# Fitting a minibinder to the small subunit of 3-isopropylmalate dehydratase

How can a pair of helices grip a surface that mixes greasy side chains with arginines and flexible loops? Burying hydrocarbon pays, but covered polar groups need partners to replace their water. That is the problem posed by this site on the bacterial 3-isopropylmalate dehydratase small subunit. All structures and binding effects described here are computed, not measured.

Target: MTVIGGRVWLFGDDLNTDVIHPPAFYSLDPDKVRRGLFHGYDPDIQPNIRPGDVVVAGRNFGCGSSRETSIRAIKLNGIGAVIAVDFARIFFRNATNNGLPCLTFADADDLARLRTGQRVRVHPEEATLRTEEDETIPLTPPGEFVRRIWAAGGLLELLPRANAPRP

Starting binder, 71 residues: SPPDSSDSEEERRVRREEMRQTERQLRLVEEWIKELEENGDPDDADLLRYLKEYKQDLENLREELRRLNNQ

This is the structural model for those sequences.
């Protein structure tokens, strides 16, 4: 899996999918979907996101609807990973199946060590986040098949590999 | 477009595409589950559980989309 490097965008608890991506931005046009990211929170965030940036959040990230447009918007903006205290179960599964790494802090108190604009590197395979101040923050290691799905870029990309005969 | 009083044509097109994708993913997941169960390899137990949970999530999404289409 690729190391993700970029700036942190810090959010709080209970960021629901309508705040992450409001229904007004649902579209078959990917440019409209992309522009809607975080529009329900602060519309000035999306224009400043750069590829490789990392979302950092508190509890229950992605609560609300099970629809996938918020994940699509996150990916279209080049967000490389989401790090949170925890995720709504359905959001985590949909993100994983679409190849978006979603990791949790091994110690929830480590959320307080991060701030918006801070440069970090996320190593999903090692389950670590390294700050530009050379601090290492441990993340919860993902399960093996979750890692396989992330490395493949999504569940559908894994289908032939999951069904291949084992040596 | 505001979602509470009228759906735009674009919102309806998005929901139709979501429904088609959900149904396609259900079919693929069901095929995977069937193959893994027929193989019976104990090393696949965690993957099989993951896929069954995902199937349930897709079924719940399909019901949500059906409700939205009936409003």
């Amino acid at each position: 899996m690729t190391v993700i490097g970029g700036r942190v965008w810090l959010f709080g608890d209970d960021l629901n999918t309508d705040v992450i991506h409001p229904p007004a931005f649902y579209s078959l046009d990917p440019d409209k979907v992309r522009r809607g990211l975080f529009h329900g929170y602060d519309p000035d965030i999306q224009p400043n996101i750069r590829p490789g940036d990392v979302v950092v959040a508190g509890r229950n990230f992605g609560c609300g609807s099970s629809r996938e447009t918020s994940i699509r918007a996150i990916k279209l903006n080049g967000i490389g990973a989401v790090i949170a205290v925890d995720f709504a179960r359905i959001f985590f599964r949909n993100a994983t199946n679409n190849g978006l790494p979603c990791l949790t802090f091994a110690d929830a108190d480590d959320l307080a060590r991060l701030r918006t604009g801070q440069r970090v590197r996320v190593h999903p395979e090692e389950a670590t986040l390294r700050t530009e101040e050379d601090e290492t923050i441990p993340l919860t290691p993902p399960g093996e098949f979750v890692r396989r799905i992330w490395a493949a870029g999504g569940l559908l990309e894994l289908l032939p590999r999951a069904n291949a005969p084992r040596p | 477009s505001p979602p509470d009083s009228s759906d735009s044509e674009e919102e309806r097109r998005v929901r139709r595409e979501e429904m088609r994708q959900t149904e396609r993913q259900l079919r693929l997941v069901e095929e995977w589950i069937k193959e893994l169960e027929e193989n019976g390899d104990p090393d696949d137990a965690d993957l099989l559980r993951y896929l069954k949970e995902y199937k349930q999530d897709l079924e719940n999404l399909r019901e949500e989309l059906r409700r939205l289409n009936n409003q």

Changes are always in the binder. Each mutant is built from and compared with the incumbent, the best design so far, which stays unless outperformed.

## 1. Glu17Val

Glu17, in the first helix, rests against target Leu28. What happens if it becomes hydrophobic?

Result: The modelled interface is about as good as before. Valine touches the same leucine, suggesting that this contact needs no charge.

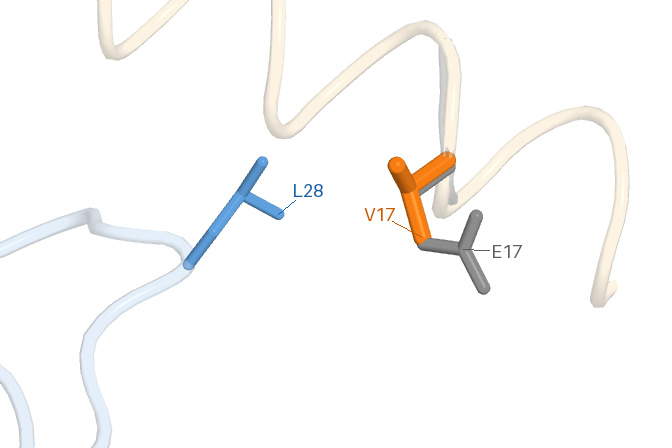
Glu17Val beside target Leu28, with the old side chain gray, the new one orange and target residues blue. In every panel, a dashed line is a polar contact in that particular model; some don't hold up in repeat predictions, and the text doesn't count them.

## 2. Leu28Gly, Asp46Asn, Leu65Ile

Binder Leu28 grazes target Leu156 and Leu159. In the second helix, Asp46 meets target Phe145 and Leu65 meets target Arg67. How do these replacements fare?

Result: The calculation disfavors them. None of the new residues holds a steady contact, although binder Leu68 reaches target Arg67. Lost packing and glycine's poor helix propensity are plausible causes.

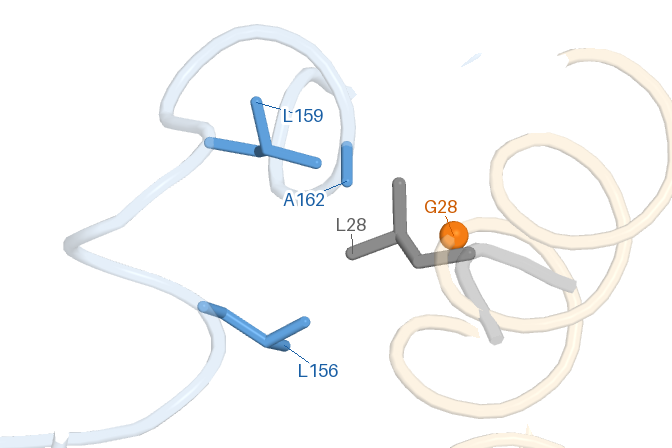
Leu28Gly near target Leu156, Leu159 and Ala162.

## 3. Glu10Asp, Asp41Lys, Leu61Met

Glu10 hydrogen-bonds to target Ser27 and the backbone of target Leu28. Asp41 lies in a loop without steady contacts, and Leu61 leans on target Arg67. What follows from changing all three?

Result: The modelled interface deteriorates. Asp10 trades the hydrogen bonds for a salt bridge to target Lys32, Met61 only brushes target Ser66 and Asn94, and Lys41 finds no partner. Binder Val14 and Leu65 also lose packing, so the damage may be distributed.

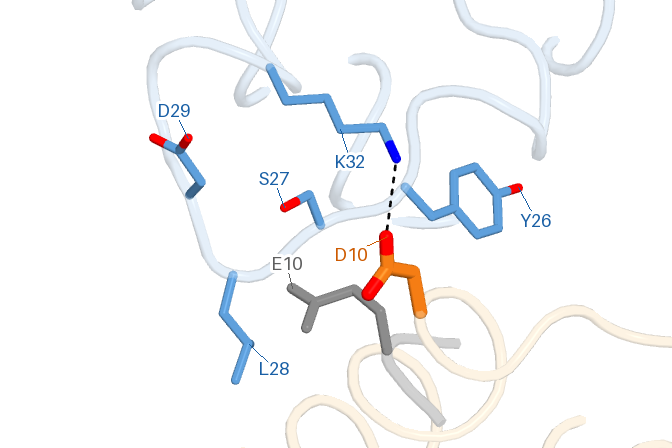
Glu10Asp beside target Ser27, Leu28 and Lys32.

## 4. Glu35Asp

Glu35, late in the first helix, skims target Asn163. Does its length matter?

Result: The calculation is essentially indifferent. The shorter acid loses a contact that probably contributes little.

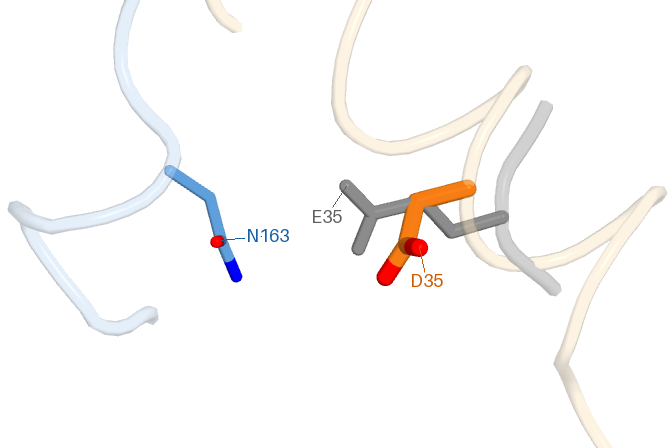
Glu35Asp near target Asn163.

## 5. Ser1Leu, Glu10Gln, Glu53Asp

Ser1 has no steady contact, Glu10 bonds to the target's Ser27 loop, and Glu53 pairs with target Arg93. What is the combined effect?

Result: This mutant is disfavored. Leu1 stays unengaged and Asp53 keeps the salt bridge, but Gln10 merely grazes target Tyr26 and Ser27. The missing hydrogen bonds are the likeliest cause, since a neutral amide accepts them less strongly than a carboxylate.

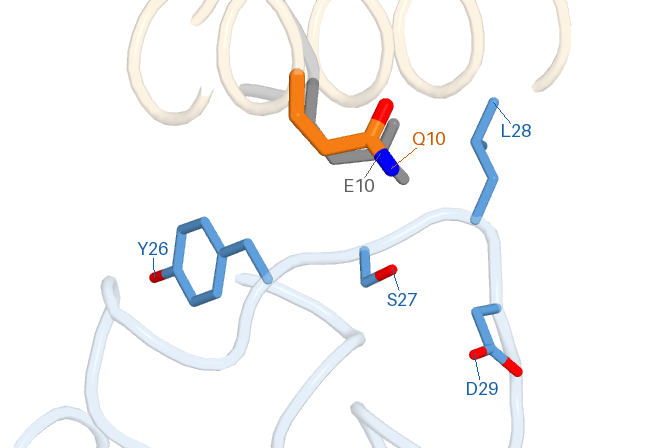
Glu10Gln beside target Tyr26, Ser27 and Leu28.

## 6. Tyr50Trp

Tyr50, in the second helix, sits against target Arg93, Asn97, Phe145 and Ile149, hydrogen-bonding to Asn97. How does a larger ring fare?

Result: The modelled interface improves, giving a new incumbent. Tryptophan keeps those interactions and also reaches target Phe92, Thr96 and Val146. Fuller occupation of this pocket apparently outweighs the loss of binder Asp57's salt bridge to target Arg89 and binder Tyr54's packing on target Arg93.

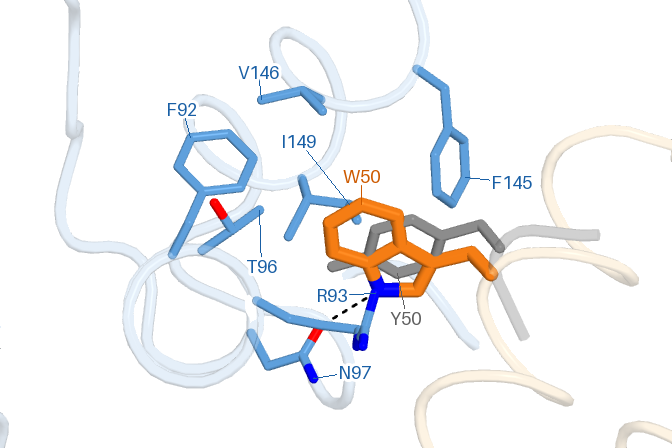
Tyr50Trp among target Phe92, Arg93, Thr96, Asn97, Phe145, Val146 and Ile149.

## 7. Arg24Tyr, Tyr54Thr

Arg24 makes no steady contact, while Tyr54 lies against target Leu155. What if the first helix gains a ring and the second loses one?

Result: The pair is favored by the calculation and carried forward. Tyr24 lies along the target's tail at Pro165, Arg166 and Pro167, and Thr54 hydrogen-bonds to target Asn97. Aromatic faces suit proline rings and hydroxyls suit amides, so either change could be responsible.

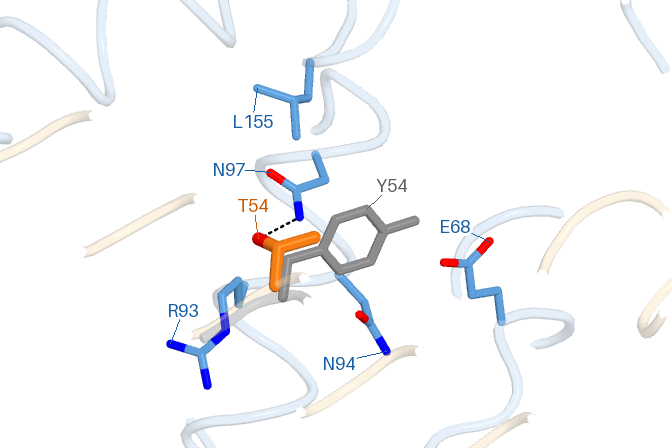
Tyr54Thr near target Arg93, Asn97 and Leu155.

## 8. Arg13Lys, Leu65Phe, Leu68Ile

Arg13 brushes target Leu28, and Leu65 and Leu68 now only graze target Arg67. What does reshaping these light contacts do?

Result: The modelled interface deteriorates. Phe65 settles against target Arg67 and Lys13 keeps its light touch, while Ile68 disengages and binder Gln25 leaves target Leu156. These contacts offer no clear explanation.

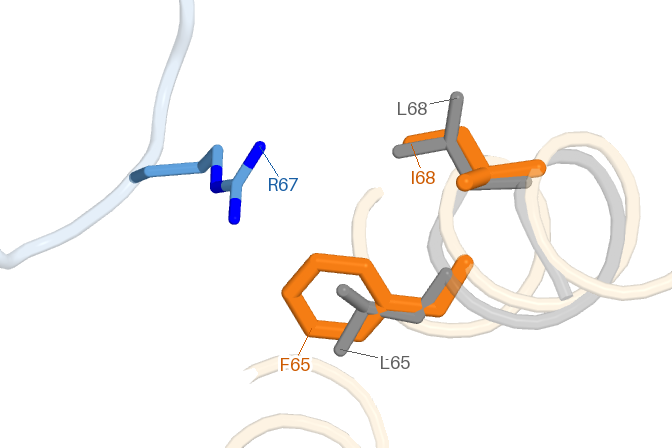
Leu65Phe and Leu68Ile near target Arg67.

## 9. Arg15Tyr, Trp32Ala

Arg15 skims target Arg67. Trp32 covers target Leu159 and Pro160 and hydrogen-bonds to the latter's backbone. How does this redistribution of bulk fare?

Result: The mutant comes out about level. Ala32 retains only target Leu159, but Tyr15 meets target Tyr26, and binder Leu51 and Thr54 gain packing on target leucines. Gains may offset losses, or the tryptophan may be dispensable.

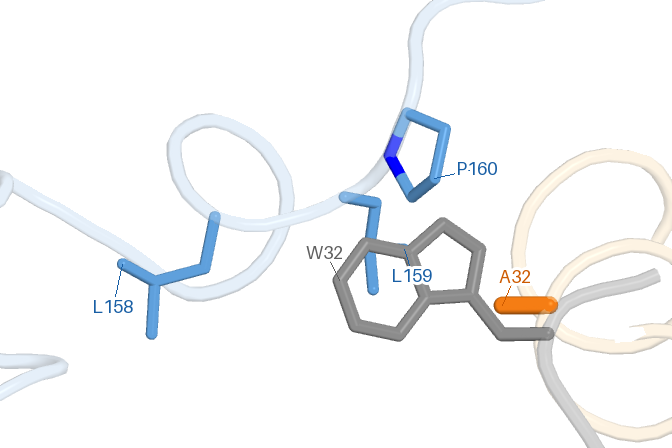
Trp32Ala near target Leu158, Leu159 and Pro160.

## 10. Glu11Asn, Leu68Ala

Glu11 grazes target Pro23, and Leu68 grazes target Arg67. What does shortening both do?

Result: The modelled interface holds roughly steady. Both faint contacts vanish, presumably at little cost, and binder Glu64 gains a hydrogen bond to target Ser66.

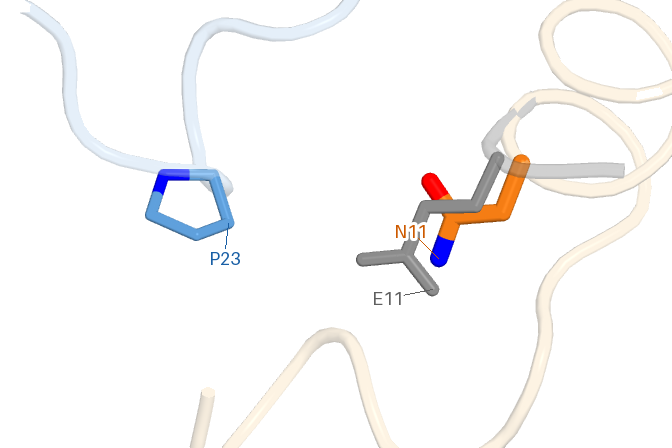
Glu11Asn near target Pro23.

## 11. Glu11His, Leu28Val, Leu47Phe

Glu11 lightly touches target Pro23, binder Leu28 now meets target Ala162, and Leu47 meets target Phe145. How do two rings and a shorter branch perform?

Result: The calculation favors this mutant, which becomes the incumbent. His11 hydrogen-bonds to the backbone of target Pro23 and nestles against it and Tyr26. Val28 adds target Leu156 and Leu159, Phe47 adds target Leu155 and Leu159, and binder Tyr24 reaches target Leu156. Better coverage of these leucines is a plausible reason, though no single change can claim the credit.

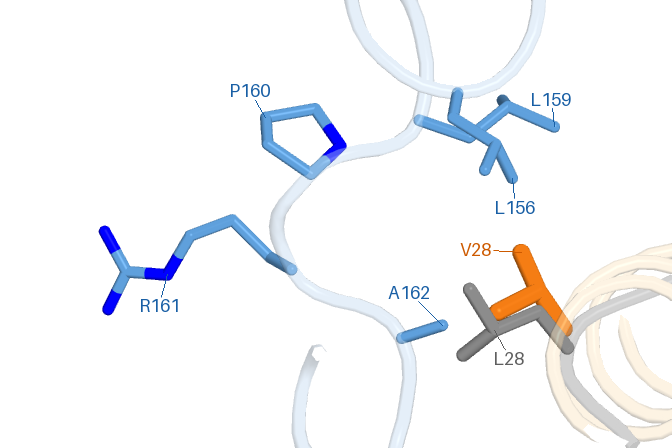
Leu28Val beside target Leu156, Leu159 and Ala162.

## 12. Glu10Arg, Arg15Lys, Glu31Ala

Glu10 now pairs with target Lys32 as well as bonding to Ser27. Arg15 and Glu31 brush target Arg67 and Asn163, respectively. What follows from rearranging these charges?

Result: The modelled interface deteriorates. Arg10 bonds to the backbone of target Tyr26 but brings positive charge close to target Lys32. Lys15 grazes target Tyr26, and Ala31 meets target Pro165. Repulsion in place of a salt bridge probably outweighs the added contacts.

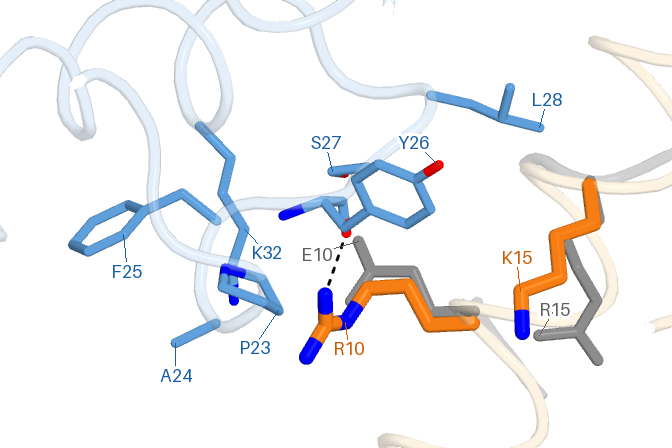
Glu10Arg and Arg15Lys near target Tyr26, Ser27 and Lys32.

## 13. Trp50Phe, Glu53Asp

Trp50 fills its pocket and bonds to target Asn97, while Glu53 pairs with target Arg93. How do smaller relatives compare?

Result: They are disfavored by the calculation. Asp53 keeps its interactions, but Phe50 cannot form the hydrogen bond and touches only target Arg93, Asn97 and Ile149. The underfilled pocket is the likely cause.

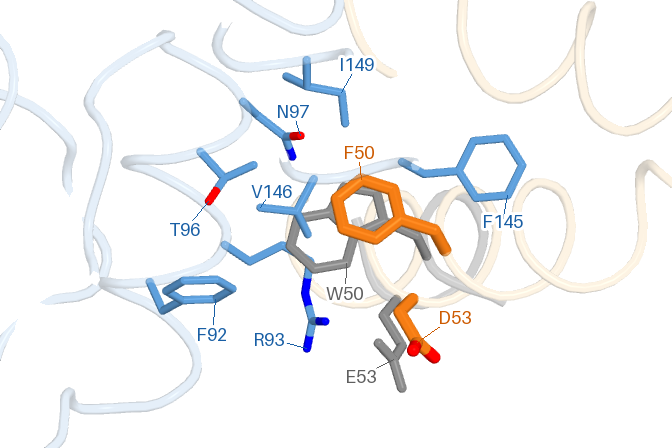
Trp50Phe and Glu53Asp near target Arg93, Asn97, Phe145 and Ile149.

## 14. Pro3Phe, Asp46Gly, Glu53Asp

Pro3 has no steady contact, Asp46 rests on target Phe145, and Glu53 pairs with target Arg93. What happens in this combination?

Result: Little changes in the prediction. Phe3 stays unengaged, Gly46 skims target Phe145, and binder Phe47 gains target Leu158. Asp53 again keeps the salt bridge, which suggests that other changes account for the setbacks in mutants 5 and 13.

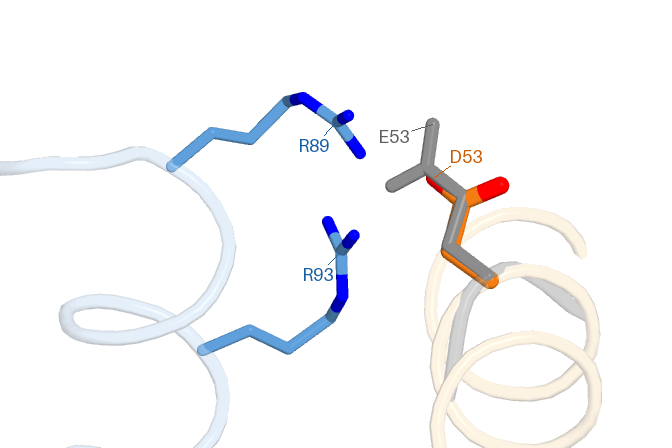
Glu53Asp near target Arg89 and Arg93.

## 15. Arg27Ala, Trp32Thr

Arg27 touches target Ala164, and Trp32 now rests only on target Leu159. What does trimming both do?

Result: The calculation shows no real preference. Ala27 loses its contact and Thr32 keeps only a faint one. Together with mutant 9, this suggests that position 32 needs little bulk.

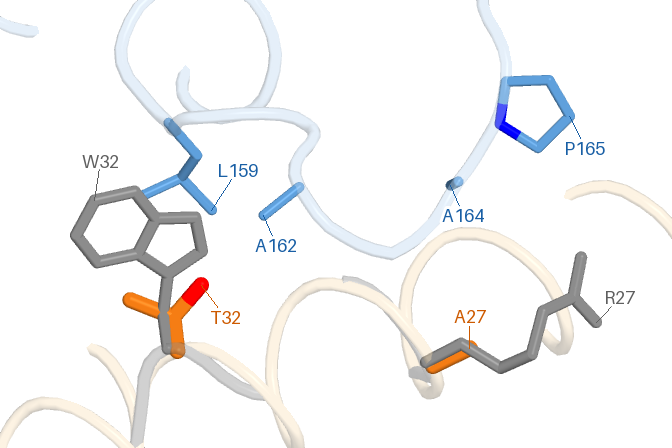
Trp32Thr and Arg27Ala near target Leu159 and Ala164.

## 16. Tyr24Ile, Trp32Ile, Trp50Tyr

Tyr24 spans target Leu156 and the tail, Trp32 touches target Leu159, and Trp50 occupies the pocket. How does replacing all three fare?

Result: The modelled interface deteriorates. Ile32 meets target Leu155 and Leu159, but Ile24 disengages. Tyr50 bonds to target Asn97 and the Arg93 backbone yet misses Phe92, Thr96 and Val146. Mutant 6 implicates the smaller ring, and losing the tail may add to the cost.

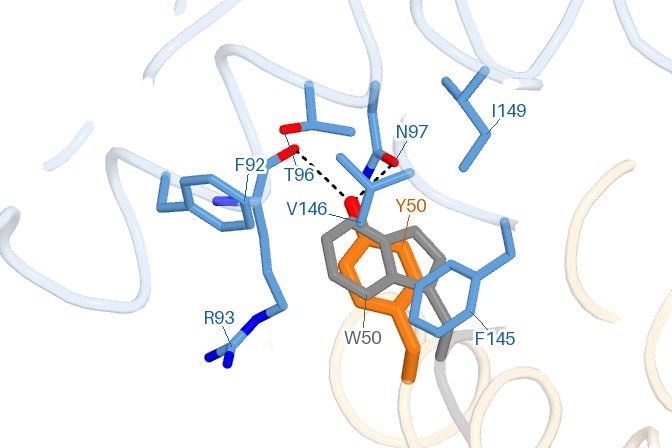
Trp50Tyr among target Phe92, Arg93, Thr96, Asn97, Phe145, Val146 and Ile149.

## 17. Thr22Ala, Lys55Arg

Neither Thr22 nor Lys55 steadily touches the target. Does changing them matter?

Result: The modelled interface is essentially unchanged, probably because both replacements also stay clear of the target.

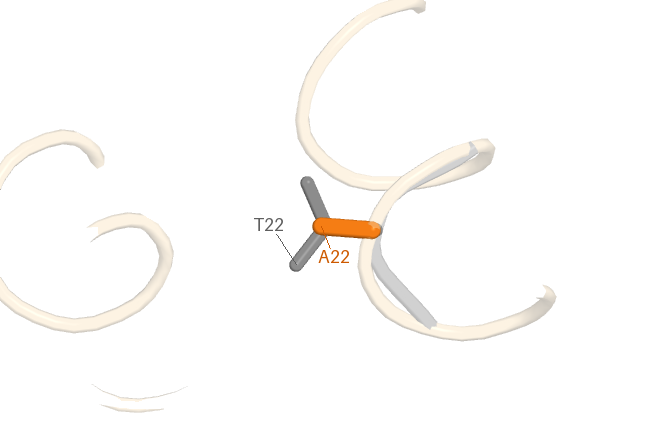
Thr22Ala, with no target residue close enough to draw.

## What this target wants

The best design is mutant 11, carrying Glu11His, Arg24Tyr, Leu28Val, Leu47Phe, Tyr50Trp and Tyr54Thr. The calculation favors it over the start by a large margin and models its interface with confidence.

Final binder: SPPDSSDSEEHRRVRREEMRQTEYQLRVVEEWIKELEENGDPDDADFLRWLKETKQDLENLREELRRLNNQ

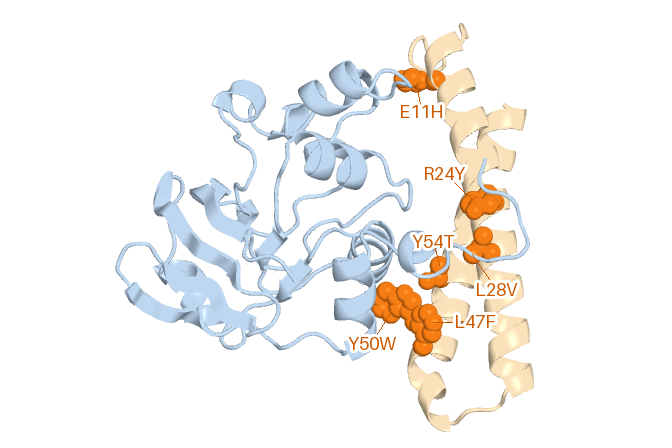
The final complex, with the target pale blue, the binder pale orange and changed side chains as orange spheres.

The predictions most clearly favor tryptophan at binder position 50, filling the pocket between target Phe92 and Ile149 while bonding to Asn97. With evidence only from combined changes, they also favor Val28 and Phe47 over the target's leucines, an aromatic at 24 along its tail, and hydrogen-bonding His11 and Thr54.

Around this core, the modelled interface uses acids against the target's positive charges: Glu10 with Lys32, Glu18 with Arg67, and positions 53 and 57 with Arg93. Either acid appears to serve at 53, whereas every mutant that replaces Glu10 is disfavored. Positions 17, 27, 32 and 35 seem tolerant. The predictions argue against smaller rings at 50 and, more tentatively, against glycine at binder position 28, losing the ring at 24, and placing positive charge beside target Lys32.